# Design review: a helical minibinder against a response regulator transcription factor

The target is a response regulator transcription factor from Oxalobacteraceae; the chain shown may be only one domain of it. Response regulators are bacterial signalling proteins, typically switched by phosphorylation of an aspartate.

Target sequence: MTTSPAPRARILIVDDSPFEQRLLADLLAERDYLISSAYNGRQGYEVAASAHPDLILLDVRMPYMDGYAACRLLKANPDTQDIPVIFVSGADAEEERVFGLSVGAVDFVTKPFSGPELAARIQVHLSLMRRAAAPAPAGRNDDAEPDMVLVNAARRLIDEDLANVPSLDEIAERVGTYREKLSLLFRERMGTTVFAYIRDQRLERGARLLRDTDIDVQGIALMVGFNNAGNFATAFRERVGVPPSAYRKASLDGNSH

The structures here are computed, and so is every binding effect described: none has been measured.

The site has two main parts. One is the target's helix from P18 to D26, with S17 just before it, offering F19 and L23 as greasy surface, E20 and D26 as acids and R22 as a base. The other is the loop K111, P112, F113 and S114, running into G115 and P116. The target's L27, R61 and G90 lie at the margins.

The binder is a minibinder of 63 residues, whose first and third helices make the contacts.

Starting design: DEDYFELFKLYERFKRAIREGDEEEIEELKKILRRKRDNNPKLRDLFELLEEELKRYLKERRR

Here is the predicted structure of the unmutated complex.
């Protein structure tokens, strides 16, 4: 009576250092893994999307597209968002550890580490993925299209903190593209400019706060990123058709529409 | 595996010393690296990669 061997786990190492690539591969060599390599964040994202590794070891500091930008793309793509990401970072990494987990990584290891330590962390997250694994919904996956992934990564970044949205140049850099491409993609895929998208998100959040809280209009305006209540009220009326106070009053009179 | 972990620690010490401009530590680490390379011929390719990378770090830190 023979048992079928378990499939070898496929580990992608994303790191711009040839030395670290070789070192990490050698540290894992005695485990039964299939190791693949990418030497920058963009390549790492592209390889993950095409080869679908079981886990990604992702260096934080890389030129051009750093590990955070790569992780944002991975988590914005439905085809890759479930692949566990372990960040690998240098010794003074406490703030990087907290930020990396908020971007969507499942773990963070500080260099230097031993092969057994690395392998143990990999095994934990592979085991968790196998327990959580369910058939993906059999749906149309237009959101996995490369241009839509880029747009959705920018949308996630904007929605993270509507009060403090970075410049368009910075948004583009953080998602791994340039300003003109991001602007074009918003027009083509969203039907709007990036600036109009931000304004619409701020107004939508403001409408929710008007319905769901007692915060005054001035407080809401500042919380969603307007300079003052007057600017918020003007934009709100233009978009929604009524002033914020009238909107709140209508919402309290009972009926969701 | 012990040899890989020790090399990993040496690499991180090198990067810290270069970042901090600690020339005395850099020179001590060069001596340690040479001795470990001479005592570990089976890791020759890995030592070559390390030495090339450290050379780049030293060049880049000056500017």

In the starting model, the binder's helix 1 reaches both parts of the site. Y4 and F8 touch L23, F5 and F8 cover the P112 loop, and L7 and Y11 meet F19. Helix 3 lays L46, L49 and L50 against F19, while E53 hydrogen-bonds to S17 and to the backbone of F19. The starting design is the first running best.

## 1. Y11L and L50A

With Y11L and L50A, the binder is predicted to hold the target less firmly. The running best stays as it was. Y11, on helix 1, packs against the target's F19 and E20 and hydrogen-bonds to E20; L11 keeps only F19. On helix 3, A50 still touches F19, as L50 did, but with a much smaller side chain. The E53 hydrogen bond to the backbone of F19 also goes. A likely reason is that leucine cannot replace tyrosine's polar contact with E20, though the two replacements are not separated.

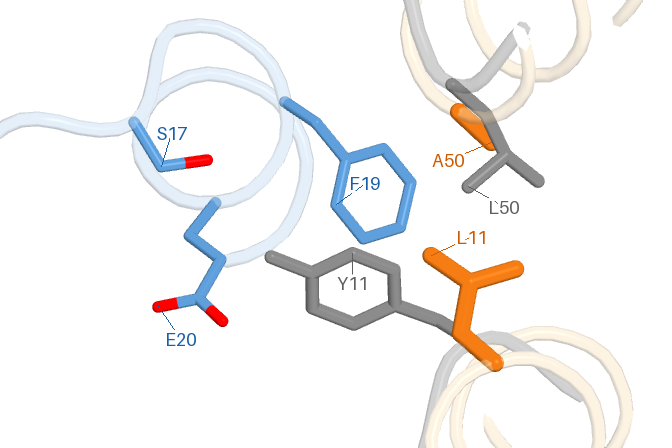
Close-up of Y11L and L50A beside target residues S17, F19 and E20, with the old side chains gray, the new ones orange and the target blue. Here and below, any dashes link polar atoms that lie close in one sampled model; only those that persist from model to model count as bonds in the text.

## 2. D1S

The D1S variant's predicted grip on the target is no tighter or looser than before, and the replacement is not carried forward. D1 sits in the loop ahead of helix 1, where it only grazes the target's L27, G115 and P116. S1 makes no lasting contact at all. Elsewhere, L46 loses L23 and E53 loses its bond to the backbone of F19, again without a visible cost. The likely reading is that this end of the chain contributes little.

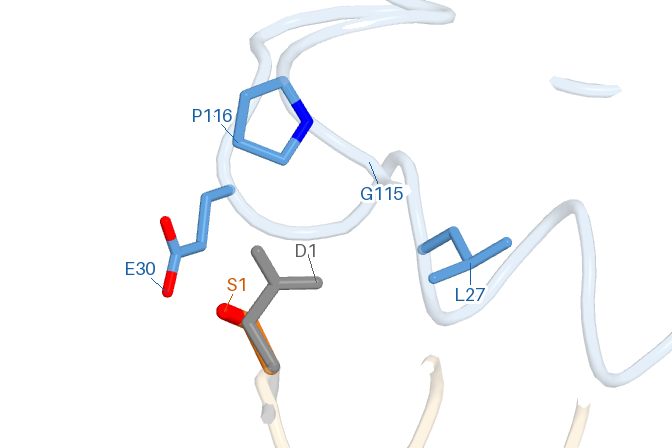
Close-up of D1S with target residues L27, E30, G115 and P116.

## 3. E12R

E12R is a predicted loss for binding, so the running best is unchanged. E12 is on helix 1, packed against the target's K111 and P112 with its negative charge near that of E20. R12 removes that clash of like charges but keeps only the contact with K111, itself positive. The neighboring K15 also loses its salt bridge with E20. The probable problem is a second positive charge placed against K111.

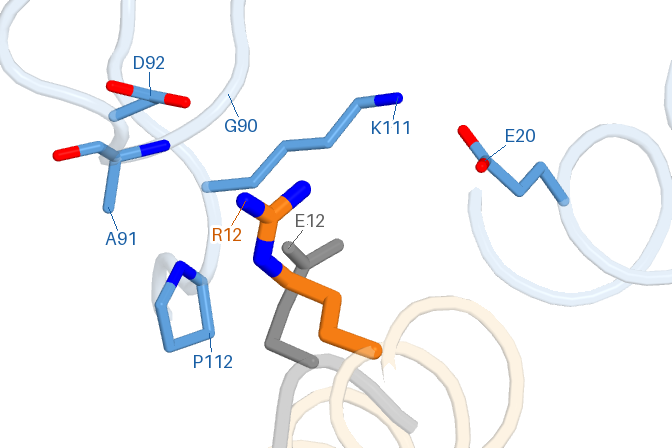
Close-up of E12R with target residues E20, G90, A91, D92, K111 and P112.

## 4. F5E and D45Q

With F5E and D45Q, the binder is expected to hold the target less firmly, and neither replacement is kept. F5, near the start of helix 1, packs against P112, F113 and S114 of the target loop; E5 retains P112 and F113 only. On helix 3, D45 merely brushes the target's R22, whereas Q45 hydrogen-bonds to it. Y11 also trades its hydrogen bond with E20 for one with S17. A charged side chain probably suits the greasy P112 and F113 poorly, but the pair was tried together, so the share of each is unknown.

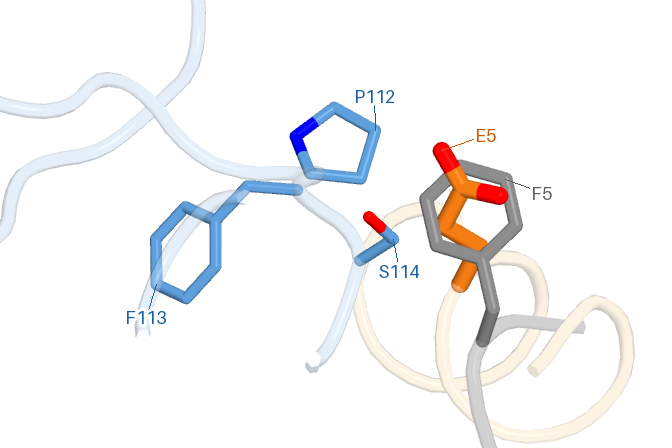
Close-up of F5E with target residues P112, F113 and S114.

## 5. K9F and L50V

The K9F and L50V variant's grip on the target is predicted to be looser than before. The running best does not change. K9, on helix 1, lies along the target's P112, and F9 finds no stable partner there. V50, on helix 3, still meets F19, with a smaller side chain than L50. Y11 again swaps E20 for S17 as its hydrogen-bonding partner. The lost contact with P112 may explain the result, though the loss cannot be pinned on either replacement.

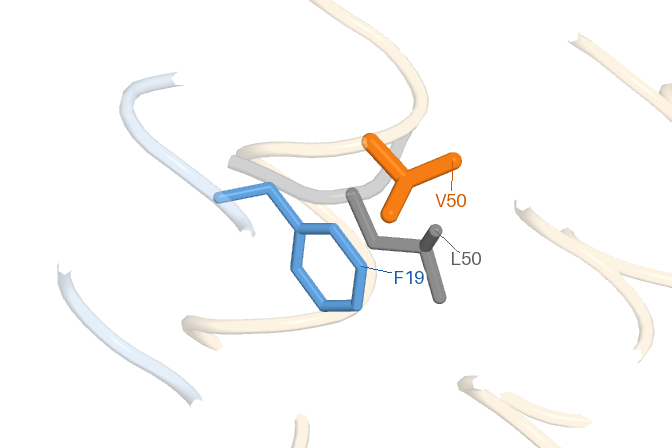
Close-up of L50V with target residue F19.

## 6. E12M

E12M is a predicted gain for binding, and it becomes part of the running best. This is the helix 1 position tried earlier as arginine. M12 keeps both of E12's packing contacts, with the target's K111 and P112, and no longer sets a negative charge near E20. The E53 bond to the backbone of F19 is absent here too, so that bond does not seem essential. An uncharged, flexible side chain plausibly fits a spot with K111 on one side and E20 on the other, where either charge meets its like.

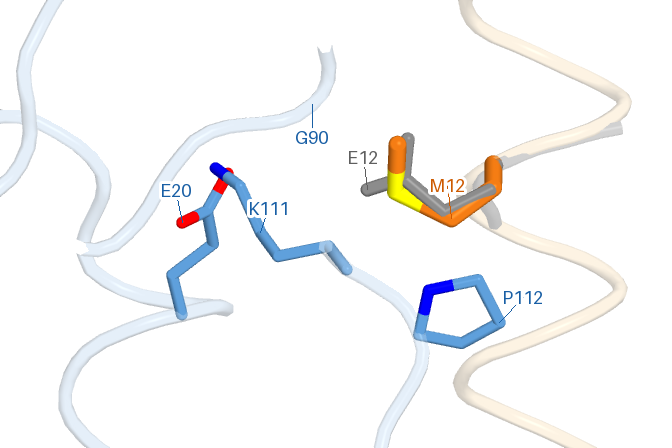
Close-up of E12M with target residues E20, G90, K111 and P112.

## 7. K55E

With K55E, the binder is predicted to hold the target just as firmly, and the running best stays in place. K55 is on helix 3 but has no steady contact with the target, and neither does E55. Even a full reversal of charge leaves the prediction where it was, most simply because the residue is too far from the target to matter.

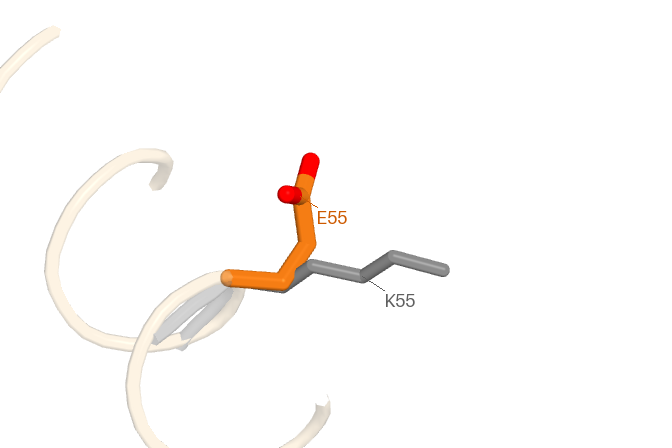
Close-up of K55E, where no target residue is near enough to be drawn.

## 8. L7Y, K9E, L46I and L50V

The grip of the variant with L7Y, K9E, L46I and L50V is predicted to be far looser than before, and all four replacements are dropped. In the running best, L7 on helix 1 and L50 on helix 3 pack against the target's F19, K9 lies on P112, and L46 spans F19, R22 and L23. The model of the variant gives no trustworthy placement against the target, so its new contacts cannot be read. Several interface positions change at once, and nothing here shows which of them does the damage.

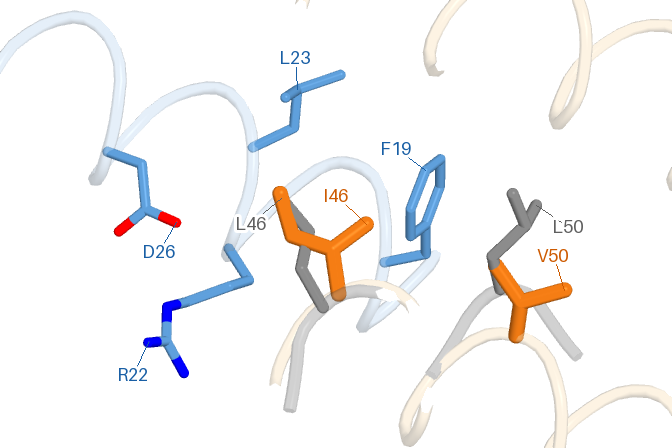
Close-up of L46I and L50V with target residues F19, R22, L23 and D26.

## 9. F8Q and Y11H

F8Q and Y11H together are a predicted gain for binding, and both join the running best. F8, in the middle of helix 1, packs against the target's L23, L27, K111, P112 and F113. Q8 keeps only L23 and P112 but adds a hydrogen bond to the backbone of F113. H11 preserves what Y11 had: packing on F19 and E20 and a hydrogen bond to E20. Y4 gains a hydrogen bond to D26 and M12 touches A91, while K15 loses its salt bridge with E20. The new polar contacts may outweigh the lost packing, but the pair is not separated.

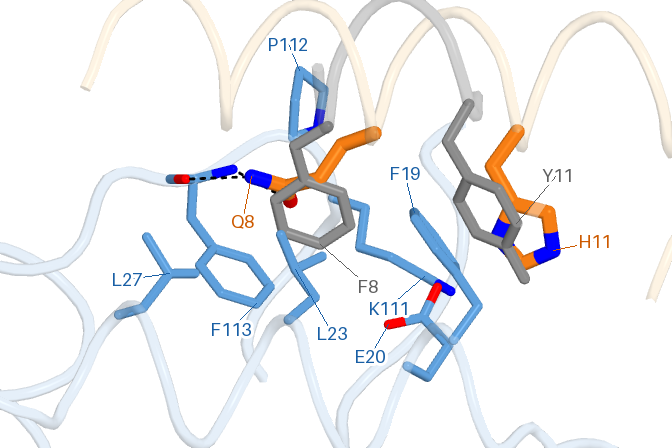
Close-up of F8Q and Y11H with target residues F19, E20, L23, L27, K111, P112 and F113.

## 10. D45E

With D45E, the binder is predicted to hold the target just as firmly, and D45 remains in the running best. At this position on helix 3, D45 only skims the target's R22, while E45 packs on it and forms a salt bridge. The contacts look better, yet the prediction does not move. Perhaps the extra pairing is worth little at this edge of the interface.

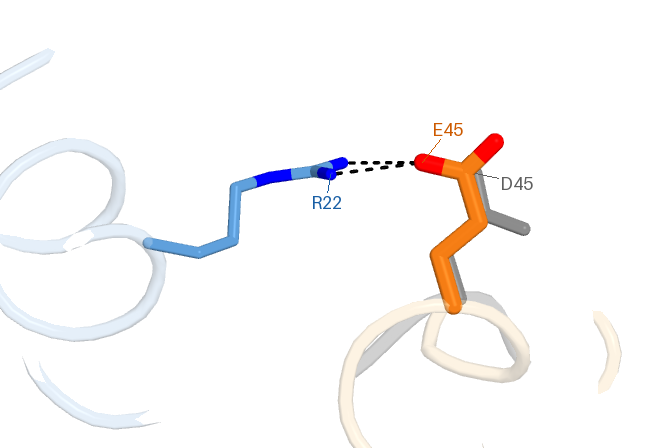
Close-up of D45E with target residue R22.

## 11. F5I, L50F, E52K and R61M

The grip of the variant with F5I, L50F, E52K and R61M is predicted to be tighter than before, and all four replacements enter the running best. On helix 1, I5 packs on the target's P112 and F113, just as F5 did. On helix 3, F50 stays against F19 as L50 did. The binder's positions 52 and 61, also on helix 3, have no steady contact before or after. The only listed loss is Y4's packing on L23. The contacts do not explain the gain, and no single replacement can claim it.

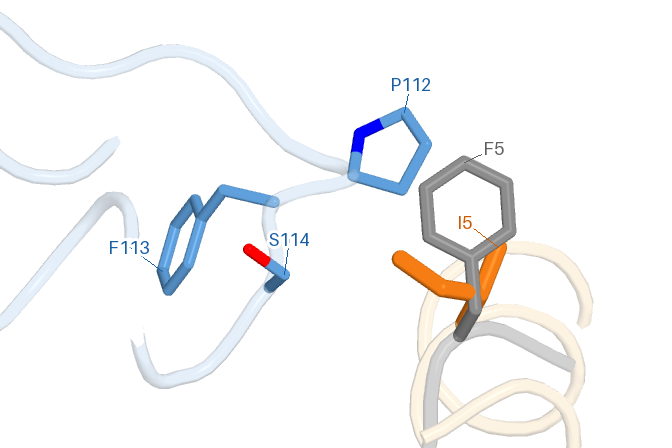
Close-up of F5I with target residues P112, F113 and S114.

## 12. E53H

E53H is a large predicted loss for binding, and the running best keeps E53. This residue, on helix 3, hydrogen-bonds to the target's S17; H53 only grazes S17. The salt bridge between D45 and R22 disappears as well, while Y4 regains L23 and I5 picks up S114. Since this replacement is made alone, the effect belongs to position 53, and the lost hydrogen bond is the likeliest cause, though it may not account for the full size of the drop.

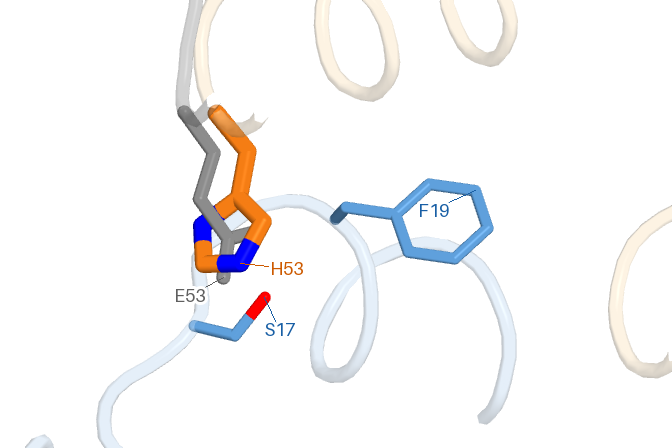
Close-up of E53H with target residues S17 and F19.

## 13. I5L, H11R, L46I and E53T

With I5L, H11R, L46I and E53T, the binder is predicted to hold the target far less firmly, and none of the four is adopted. On helix 1, L5 keeps P112 and F113, and R11 turns H11's hydrogen bond with the target's E20 into a salt bridge. On helix 3, I46 loses L23 while keeping F19 and R22, and T53 loses the hydrogen bond to S17, only skimming F19. Given the E53H result, the change at position 53 is a plausible contributor, but this round does not isolate it.

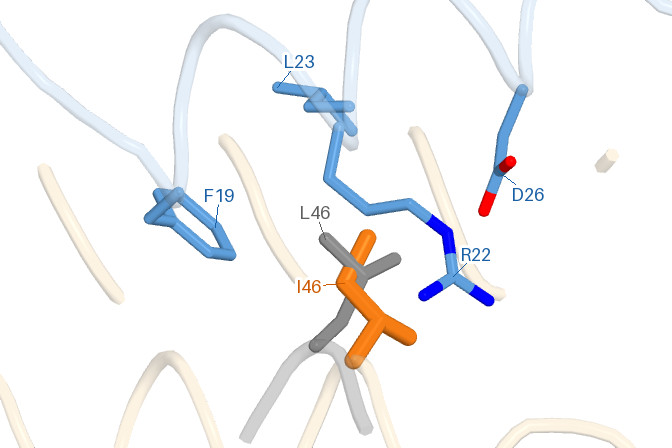
Close-up of L46I with target residues F19, R22, L23 and D26.

## 14. L46F, L49F, F50R and E53F

The grip of the variant with L46F, L49F, F50R and E53F is predicted to be far looser than before, and the running best stands. All four positions are on helix 3. L46 packs on the target's F19, R22 and L23, L49 on P18, F19 and R22, and F50 on F19, while E53 hydrogen-bonds to S17. The variant's modelled position on the target is too uncertain to yield contacts. Bulkier rings and a new charge may disturb this face, but the blame cannot be divided.

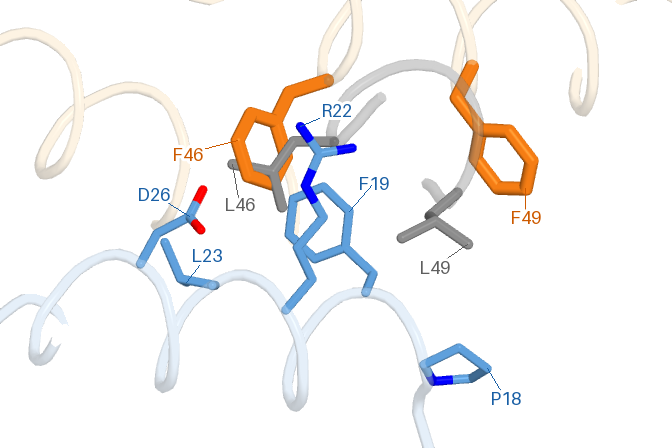
Close-up of L46F and L49F with target residues P18, F19, R22, L23 and D26.

## 15. H11N

H11N is a predicted loss for binding, so H11 stays in the running best. From helix 1, H11 packs on the target's F19 and E20 and hydrogen-bonds to E20. N11 keeps the hydrogen bond and the contact with F19 but no longer packs on E20. K15 recovers its salt bridge with E20, and E53 gains contacts with S17 and the backbone of F19, yet the prediction still falls. The smaller, non-aromatic side chain probably fills this spot less well.

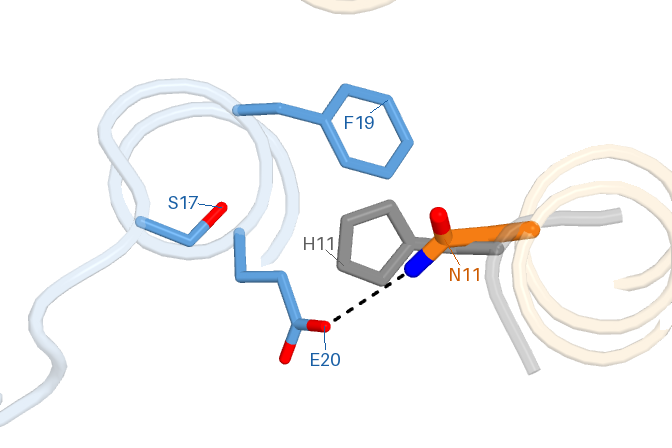
Close-up of H11N with target residues S17, F19 and E20.

## 16. D45I and F50I

With D45I and F50I, the binder is predicted to hold the target less firmly, and both are left out of the running best. On helix 3, D45 forms a salt bridge with the target's R22, and I45 merely brushes it. I50 still packs on F19, as F50 does. Y4 exchanges its hydrogen bond with D26 for packing on L23. Losing the charge pairing with R22 is a reasonable suspect, but the replacements come as a pair.

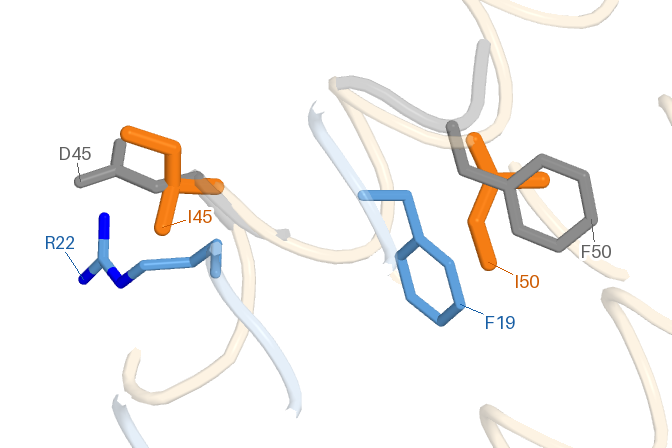
Close-up of F50I and D45I with target residues F19 and R22.

## 17. D1S and K52G

The D1S and K52G variant's predicted grip on the target is no tighter or looser than before, and the running best is retained. D1, in the leading loop, grazes L27, S114, G115 and P116 of the target, and S1 holds none of them steadily. Position 52, on helix 3, has no steady contact as lysine or as glycine. Neither site appears to carry much of the interface.

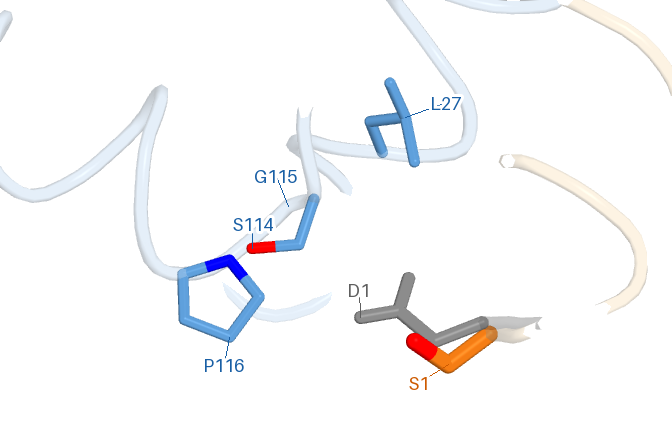
Close-up of D1S with target residues L27, S114, G115 and P116.

## The final design

The overall best is the design from round 11, carrying F5I, F8Q, Y11H, E12M, L50F, E52K and R61M. It is predicted to bind far more firmly than the starting design, and its modelled interface is confident.

Final sequence: DEDYIELQKLHMRFKRAIREGDEEEIEELKKILRRKRDNNPKLRDLFELFEKELKRYLKEMRR

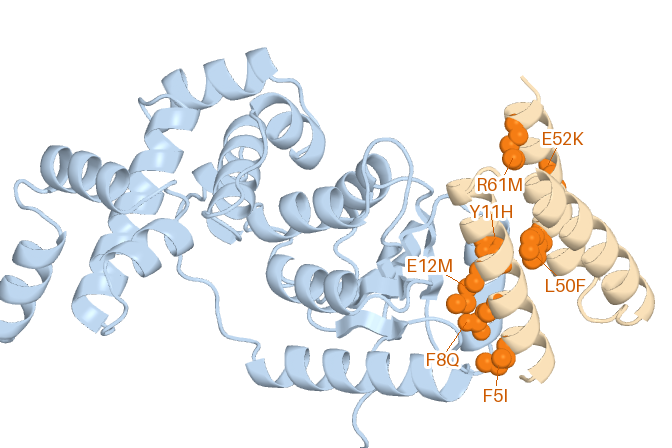
The whole final complex, with the target pale blue, the binder pale orange and the side chains that differ from the start shown as orange spheres.

## What this target wants from a binder

The predictions favor a helix 3 that covers the target's F19 with greasy side chains and ends in an acid facing S17. E53 is the clearest position to protect: histidine alone costs a great deal, and the sets containing threonine or phenylalanine there also do badly. L46 and L49 are best left as leucine for now, since every set that alters them fares far worse, though neither is tested alone. At position 50, phenylalanine belongs to a successful set, while alanine, valine, isoleucine and arginine appear only in losing ones; a large greasy side chain is a sensible but unproven choice.

On helix 1, position 12 favors uncharged methionine over either glutamate or arginine, because K111 and E20 lie close together. Position 11 favors a ring that can also hydrogen-bond to E20: histidine outperforms asparagine directly, and leucine and arginine occur only in weaker sets. At position 5, a greasy side chain suits P112 and F113 better than glutamate seems to, though those changes are always mixed with others. Glutamine at position 8, reaching the backbone of F113, is worth keeping on similar terms, as is lysine at position 9 on P112.

An acid at position 45 can pair with the target's R22, and aspartate and glutamate are predicted to serve equally well. Positions 1, 52 and 55 tolerate change and offer little leverage on binding. The main things to avoid are giving up E53, placing positive charge against K111, and altering several helix 3 contacts at once.